Antibody mutations against a pentatricopeptide repeat protein

The target is a pentatricopeptide repeat-containing protein from Adineta ricciae, possibly a single domain of it: MAVSFVVPFRLVKSHYYTIMRTIVSSPQLNIELEMRRLNQKKQFTKTLDLFDKHQNHGTLTDRIIVQALKACTQLGSLERGQNIHKKLSSQLKNDIYVQTSLIHFYSKFALFV

The starting antibody Fv, numbered sequentially along each chain, is: VH: EVQLVESGGGLVQPGGSLRLSCAASGFTLNVHFIHWVRQAPGKGLEWVGWILTPVDRTDYADSVKGRFTISADTSKNTAYLQMNSLRAEDTAVYYCARGEKGRSYWGQGTLVTVSS VL: DIQMTQSPSSLSASVGDRVTITCRASQDINNKLAWYQQKPGKAPKLLIYSASTLQSGVPSRFSGSGSGTDFTLTISSLQPEDFATYYCQQYKSLRLTFGQGTKVEIK

Co-folded model of the target and the binder:
């Protein structure tokens, strides 16, 4: 995102919109969009691989966590989801979308009494 | 071995309060739903509520919402059911229970009698 | 909340009889249904989950069927130890609900 003035696209409006969208995109938004795309394709293992690479280098947002937990839920991976949960900042632990996603994740394993 | 043990039942007057305990062993409360289920004498099973301790979230049946509170103390590996404004229809054996895929764990129950 | 209706409320049958208990949900619960057996003075025991999956250690005379809203528990040849009350329970919602129970009595 840092430098928005790389090379102006001339000629067509669609190139201008492409440049503008790239300029305002953040790395966290790009990762979240790719994780969502992978989840929509049911490539849940790849979603978690991408999450693992990102968590070492970047900021974890509520949207990234929600996609990672969705992948854990679909894979039935209790250990992976528990580890993600344990490592959450207190801000993310209290985020309503993350909490909703955590409840859905745990409900996969707490089916009946 | 997973075990749940309820305690704290007894006789209480209408309008009174009582706190039940559910002591867990063989697992930690930190990642599971703990449910409370009750059964009035000669009647069926009724779900009361649950707690998910790592998120400190609860939910309740409409029949008890606003009067009952579920909590947990993870350092004691124990869940609690605080019952306030008790009514005769709250008379029941109270179970705590934990489910997981393909398994169901119940305590032996503790009797609560609400009577004048 | 999802209401669960069992039928019948009670029945009497002889050892060796085929027993069928039904359970109806007020809305689609897919296969998120469990069956429990309860004997007097005891906590309920899980028999079947996911509508038709037999819990480990449960005799094969017990079977479950159905999906959506209509479910059946079958005991193919009733035994004396099957005298109990049976409950269905939905877990499609985290707000769990039980059927009112079916008491099975041996003639």
């Amino acid at each position: 995102m840092a430098v928005s003035f790389v090379v102006p696209f001339r000629l067509v409006k669609s190139h201008y919109y492409t440049i503008m969208r790239t300029i305002v995109s953040s790395p966290q938004l790009n990762i979240e969009l790719e994780m969502r795309r992978l989840n929509q394709k049911k490539q849940f293992t790849k979603t978690l691989d991408l999450f693992d690479k990102h968590q070492n280098h970047g900021t974890l947002t509520d949207r990234i966590i929600v996609q990672a937990l969705k992948a854990c839920t679909q894979l039935g991976s209790l250990e992976r989801g528990q580890n993600i949960h344990k490592k959450l900042s207190s801000q993310l632990k209290n985020d309503i979308y993350v909490q909703t996603s955590l409840i859905h994740f745990y409900s996969k394993f707490a089916l009946f009494v | 071995e997973v075990q749940l043990v309820e305690s704290g039942g007894g006789l209480v007057q209408p309008g009174g309060s009582l706190r039940l305990s559910c002591a867990a062993s063989g697992f930690t409360l930190n990642v599971h739903f703990i449910h409370w289920v009750r059964q009035a004498p000669g009647k069926g099973l009724e779900w009361v509520g649950w707690i998910l301790t790592p998120v400190d979230r609860t939910d309740y049946a409409d029949s008890v919402k606003g009067r009952f509170t579920i909590s947990a103390d993870t350092s004691k590996n124990t869940a609690y059911l605080q019952m306030n404004s008790l009514r005769a229809e709250d008379t029941a054996v109270y179970y705590c229970a934990r489910g997981e895929k393909g398994r169901s764990y119940w305590g032996q129950g503790t009797l609560v009698t609400v009577s004048s | 909340d999802i209401q669960m209706t069992q039928s019948p409320s009670s029945l009497s049958a002889s050892v060796g009889d085929r027993v069928t208990i039904t359970c109806r949900a007020s809305q689609d619960i897919n296969n998120k249904l469990a069956w429990y057996q309860q004997k007097p003075g005891k906590a309920p025991k899980l028999l079947i989950y996911s509508a038709s999956t037999l819990q480990s250690g449960v005799p094969s005379r017990f079977s479950g069927s159905g999906s959506g809203t209509d479910f059946t528990l079958t005991i193919s040849s009733l035994q004396p130890e099957d005298f109990a009350t049976y409950y269905c329970q939905q877990y499609k919602s985290l707000r769990l609900t039980f059927g009112q129970g079916t008491k099975v009595e041996i003639k």

All structures and outcomes here are computed predictions, and none has been confirmed by experiment.

Problem. Heavy-chain F33, in CDR-H1, rests against target Y106 and S107. What does F33L do?

Solution. The mutation is predicted to be harmful. Leucine only grazes target A110, and the backbone hydrogen bond from heavy-chain K101 to target F109 disappears. A flat ring probably covers this helix better than a smaller, branched side chain. The starting design remains the reference.

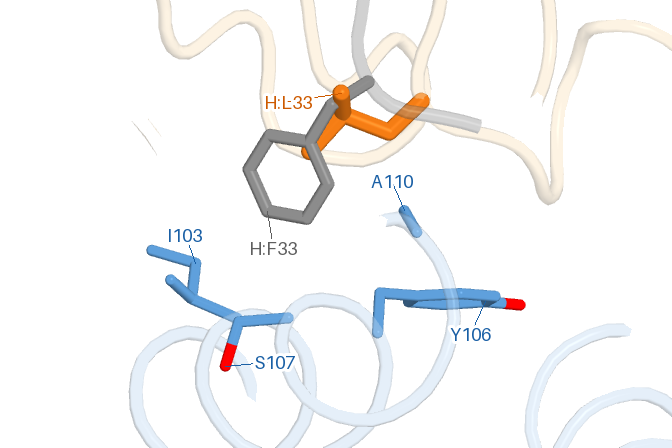
Heavy-chain F33L, with the old side chain in gray, the new one in orange and target I103, Y106, S107 and A110 in blue. Each close-up shows one of several predicted models, with close polar atoms joined by dashes; the discussion ignores those that don't recur across predictions.

Problem. Heavy-chain V31 contacts target Q82 and Y106, heavy-chain G99 forms a backbone hydrogen bond with target F112, and light-chain Y91 lies against target L111 and F112. How does heavy-chain V31M + G99M with light-chain Y91M fare?

Solution. Predicted affinity is far lower, and the antibody cannot be placed reliably. A side chain at 99 may crowd the target backbone, but the mutations cannot be judged separately.

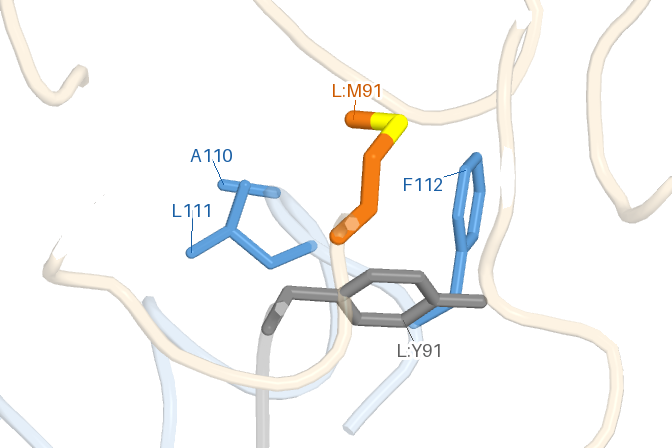
Light-chain Y91M beside target A110, L111 and F112.

Problem. Light-chain Y49, a framework residue, leans on target F112. What follows from Y49L?

Solution. It is predicted to be harmless, with no gain either. Leucine just brushes F112. Heavy-chain H32 and V55 pick up target A110 and Y106, while heavy-chain P54 leaves target H85 and the K101 hydrogen bond goes. These changes may offset one another.

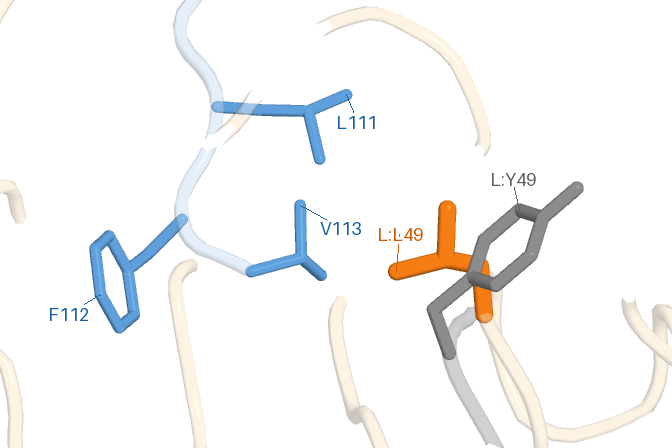
Light-chain Y49L near target L111, F112 and V113.

Problem. What if light-chain Y49 keeps the ring that meets target F112 but loses its hydroxyl, as Y49F?

Solution. Predicted affinity is about the same. Phenylalanine makes no consistent target contact, suggesting that the tyrosine contributes little.

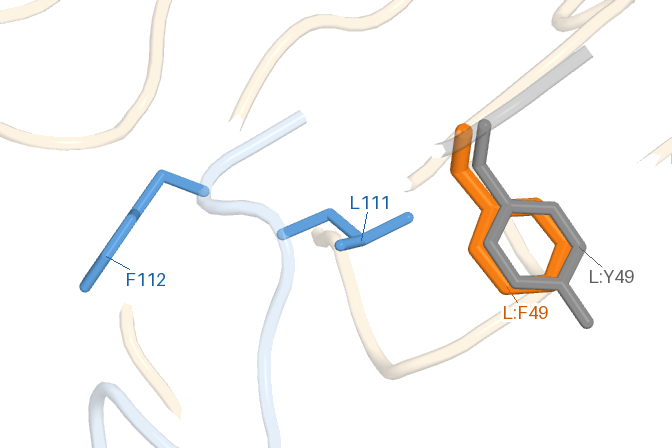
Light-chain Y49F near target L111 and F112.

Problem. Light-chain Y49R puts a positive charge at that same contact with target F112. What is the effect?

Solution. The design is predicted to bind about as tightly as the reference. Arginine keeps the F112 contact, plausibly because its long chain and flat tip can lie along a ring.

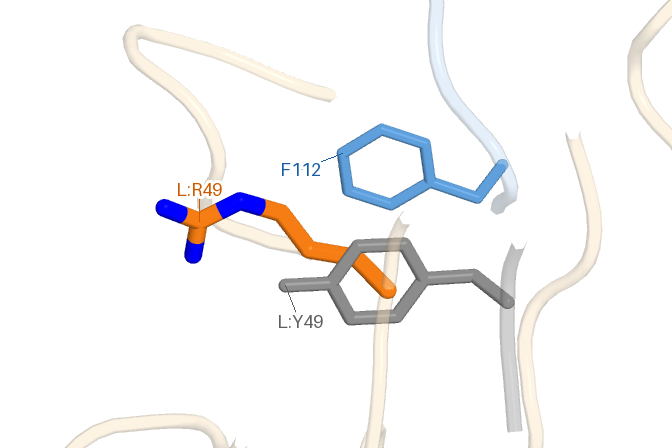
Light-chain Y49R with target F112.

Problem. Heavy-chain R57, in CDR-H2, hydrogen-bonds to target Q99 and touches I103. In CDR-H3, R98 skims target V113 and R103 skims F112. What comes of heavy-chain R57L + R98I + R103L?

Solution. The set is predicted to be very harmful, and the modelled complex is too uncertain to interpret. Leucine cannot make the side-chain hydrogen bond to Q99, though removing three positive charges could also matter.

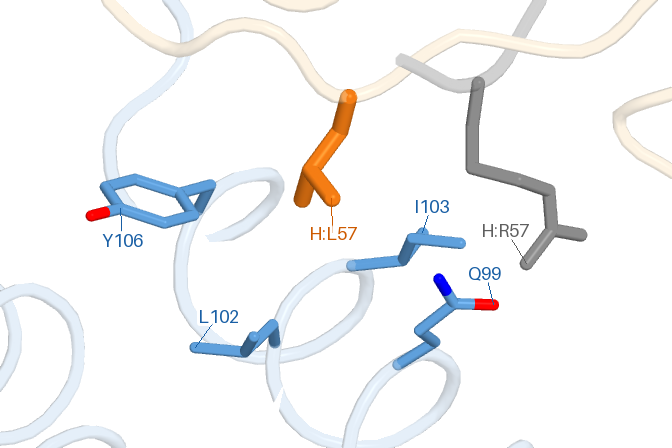
Heavy-chain R57L near target Q99, L102, I103 and Y106.

Problem. Heavy-chain F33 covers target Y106 and S107, while R98 lightly touches target V113 and E100 lightly touches F109 and F112. How does heavy-chain F33H + R98G + E100Y compare?

Solution. This design is predicted to bind more weakly, with no dependable placement. Polar histidine may suit the helix less well, or glycine may loosen CDR-H3, but neither effect is isolated.

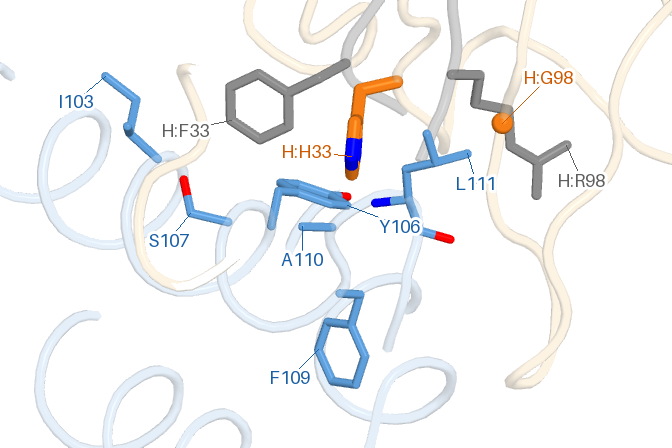
Heavy-chain F33H + R98G near target I103, Y106, S107 and F109 to L111.

Problem. Heavy-chain L52, in CDR-H2, sits against target I103 and Y106. What happens with L52V?

Solution. Predicted affinity is lower. Valine scarcely reaches either residue, and the heavy-chain K101 hydrogen bond is lost. Both side chains are hydrophobic, so the likely difference is length.

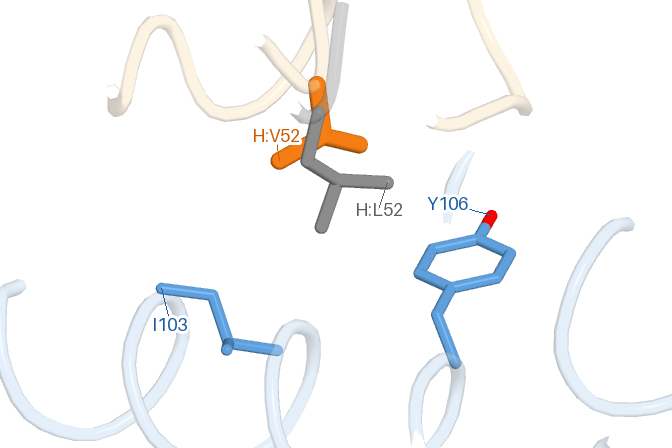
Heavy-chain L52V facing target I103 and Y106.

Problem. Heavy-chain V31 touches target Q82 and Y106, while G99 and S104 hydrogen-bond to the backbone of target F112 and V113, respectively. What does heavy-chain V31F + G99I + S104L do?

Solution. The antibody is predicted to bind much more weakly, and its position becomes uncertain. Every side chain grows and the serine hydroxyl is gone, so crowding and a lost hydrogen bond are both possible causes.

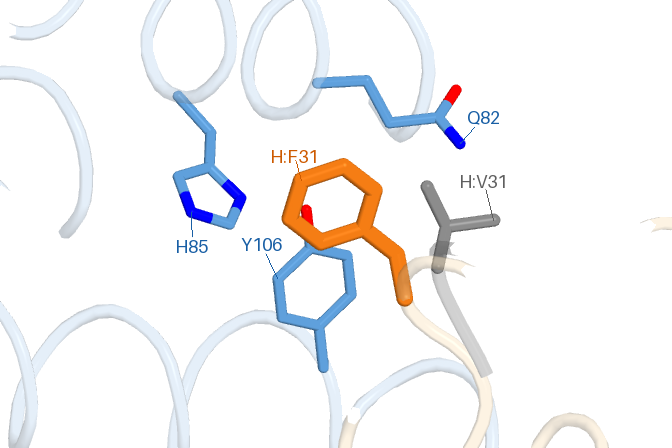
Heavy-chain V31F, overlaid on the reference pose, near target Q82, H85 and Y106.

Problem. Light-chain Y49D sets a short, negative side chain where tyrosine meets target F112. How does it fare?

Solution. The mutation is predicted to be harmless. Aspartate holds no lasting target contact, and both the heavy-chain P54 contact with target H85 and the K101 hydrogen bond vanish. Position 49 seems indifferent to chemistry, and that bond looks dispensable. The starting design is still the reference.

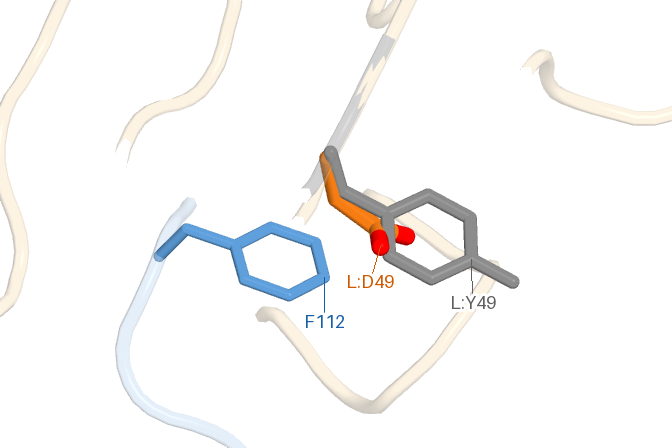
Light-chain Y49D near target F112, with the reference antibody overlaid on the new pose.

Problem. Heavy-chain P54, in CDR-H2, contacts target H85. Heavy-chain R103 grazes target F112, and light-chain Q89, in CDR-L3, grazes F112 and V113. What results from heavy-chain P54N + R103Y with light-chain Q89F?

Solution. The combination is predicted to be helpful and becomes the reference. Heavy-chain N54 touches target H85 and Y106 and hydrogen-bonds to H85 through its backbone, while neighboring V55 gains Y106. Heavy-chain Y103 only brushes target L111, and light-chain F89 has no regular target partner. The heavy-chain K101 bond and the contact of light-chain Y36 with target V113 are lost. Replacing proline frees a backbone NH, which may help, but the credit belongs to the set.

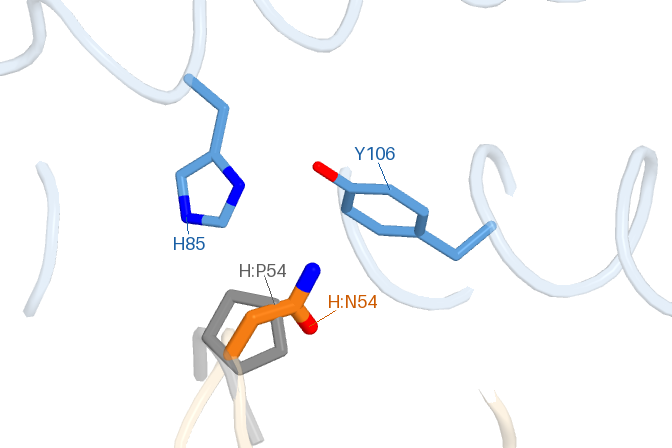
Heavy-chain P54N beside target H85 and Y106.

Problem. In this reference, heavy-chain K101 in CDR-H3 makes only glancing contact with target A110 and L111. What is the effect of K101R?

Solution. Predicted affinity is much lower, although the charge is unchanged. Arginine meets target L78, and heavy-chain V31 and L52 pick up target H85, with V31 also reaching K86. V31 loses target Y106, heavy-chain F33 loses S107, and the N54 bond to H85 breaks. The larger side chain seems to favor a shifted, poorer fit.

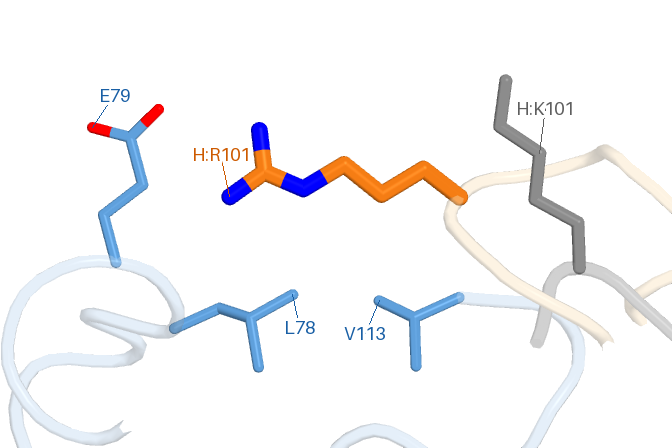
Heavy-chain K101R near target L78, E79 and V113, with the reference antibody overlaid on the new pose.

Problem. Next door, heavy-chain E100 skims target A110. What does removing its charge with E100Q do?

Solution. Predicted affinity hardly changes. Glutamine makes faint contacts from target A110 through V113, and the charge apparently matters little beside this nonpolar stretch. The reference stays.

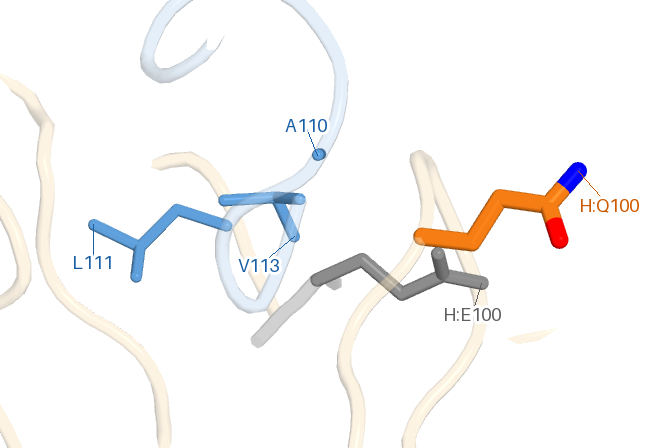
Heavy-chain E100Q near target A110, L111 and V113.

Problem. Heavy-chain R57 bonds to target Q99 and lies along I103, heavy-chain G99 now just grazes target A110 and L111, and light-chain L94 touches target S107. How does heavy-chain R57V + G99T with light-chain L94V compare?

Solution. It is predicted to be strongly harmful, leaving no trustworthy arrangement. Earlier designs replacing heavy-chain R57 or G99 also fare badly, which casts suspicion on both without convicting either.

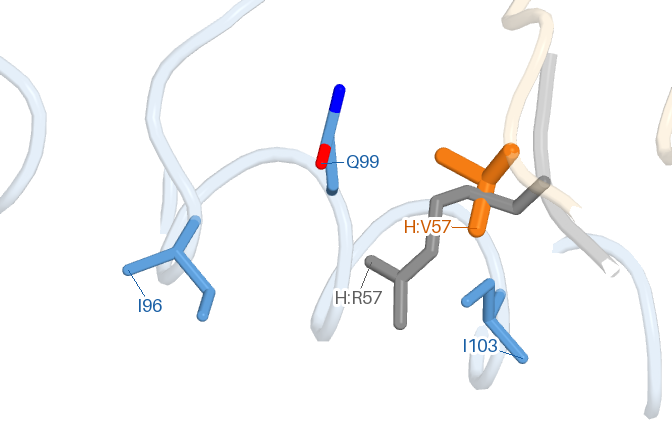
Heavy-chain R57V near target I96, Q99 and I103.

Problem. Heavy-chain F33 now spans target I103, Y106, S107 and A110. Heavy-chain N54 bonds to target H85 and touches Y106, and K101 brushes target A110 and L111. What follows from heavy-chain F33L + N54Y + K101E?

Solution. The design is predicted to bind far more weakly, and its contacts cannot be read with confidence. F33L alone is unfavorable in the starting design and probably contributes, while the bulk at 54 and the reversed charge at 101 are not tested separately.

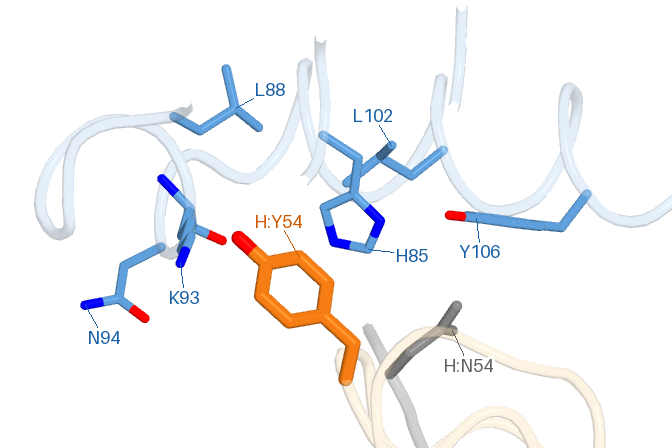
Heavy-chain N54Y near target H85, L88, L102 and Y106.

Problem. What if heavy-chain F33 gains just a hydroxyl, as F33Y, where it meets target I103, Y106, S107 and A110?

Solution. Predicted affinity is sharply lower, and no reliable complex emerges. The hydroxyl may lack room or a polar partner. Taken with the leucine result, this suggests a site that fits phenylalanine closely.

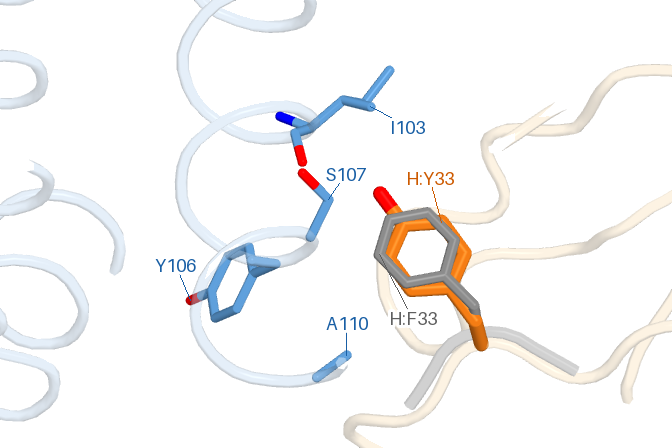
Heavy-chain F33Y, overlaid on the reference pose, near target I103, Y106, S107 and A110.

Problem. Heavy-chain I34, in CDR-H1, has no persistent contact with the target. What does I34F do?

Solution. The design is predicted to bind more tightly and becomes the reference. F34 also stays off the target, but heavy-chain F33 and light-chain L94 gain target L111, and heavy-chain H35 hydrogen-bonds to its backbone. Heavy-chain V31 loses target Y106, and light-chain Y91 loses L111. The effect is presumably indirect, with the larger ring adjusting how its neighbors are presented.

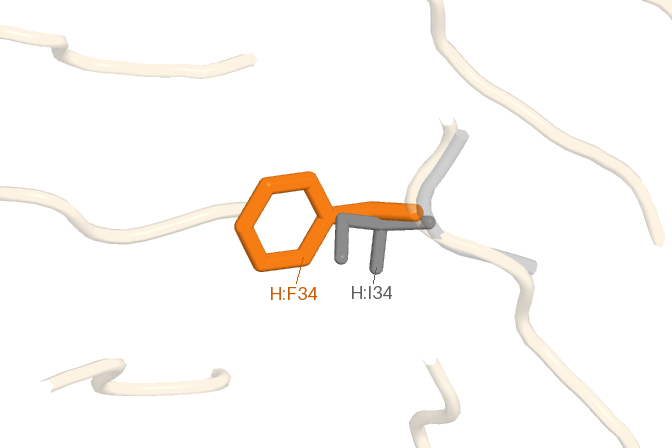
Heavy-chain I34F, with no target residue close enough to be drawn.

The best design carries heavy-chain I34F + P54N + R103Y and light-chain Q89F. Its predicted affinity is far higher than that of the starting design, though the modelled interface is only moderately certain. Its sequence is: VH: EVQLVESGGGLVQPGGSLRLSCAASGFTLNVHFFHWVRQAPGKGLEWVGWILTNVDRTDYADSVKGRFTISADTSKNTAYLQMNSLRAEDTAVYYCARGEKGYSYWGQGTLVTVSS VL: DIQMTQSPSSLSASVGDRVTITCRASQDINNKLAWYQQKPGKAPKLLIYSASTLQSGVPSRFSGSGSGTDFTLTISSLQPEDFATYYCFQYKSLRLTFGQGTKVEIK

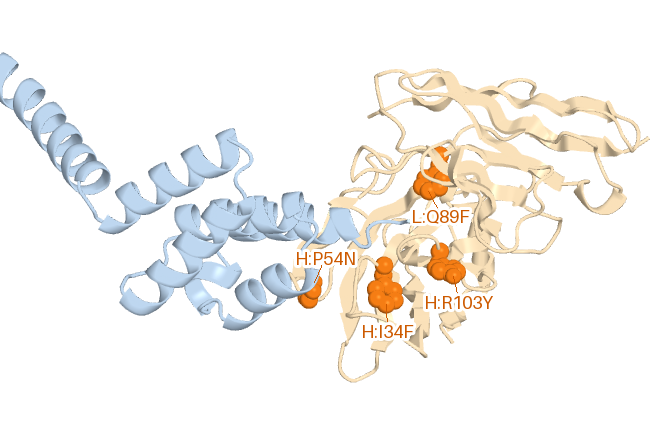
The final complex, with the target in pale blue, the antibody in pale orange and the mutated side chains as orange spheres.

The predictions favor hydrophobic cover for the target's helical face around I103, Y106 and S107, with phenylalanine at heavy-chain 33 and the reach of leucine at 52, supported by heavy-chain W50 and V55. Polar partners line the edge: heavy-chain N30 bonds to target Q82, N54 to H85 and Y106, and R57 to Q99.

The target's hydrophobic tail lies between the two chains. In the final model, target L111 meets heavy-chain F33 and H35 and light-chain L94 and L96. Target F112 nestles among heavy-chain H35, A97 and W106 and light-chain F89 and L96, roughly where V113 begins, and V113 now meets light-chain L46, Y49 and Y91. Phenylalanine at heavy-chain 34 appears to help from behind the interface.

The predictions argue against leucine or tyrosine at heavy-chain 33, valine at 52 and arginine at 101. Replacing heavy-chain R57 or G99 also looks risky, though that evidence comes only from combined mutations. Varying light-chain 49 or neutralizing heavy-chain E100 is tolerated in the designs tested, but brings no predicted gain.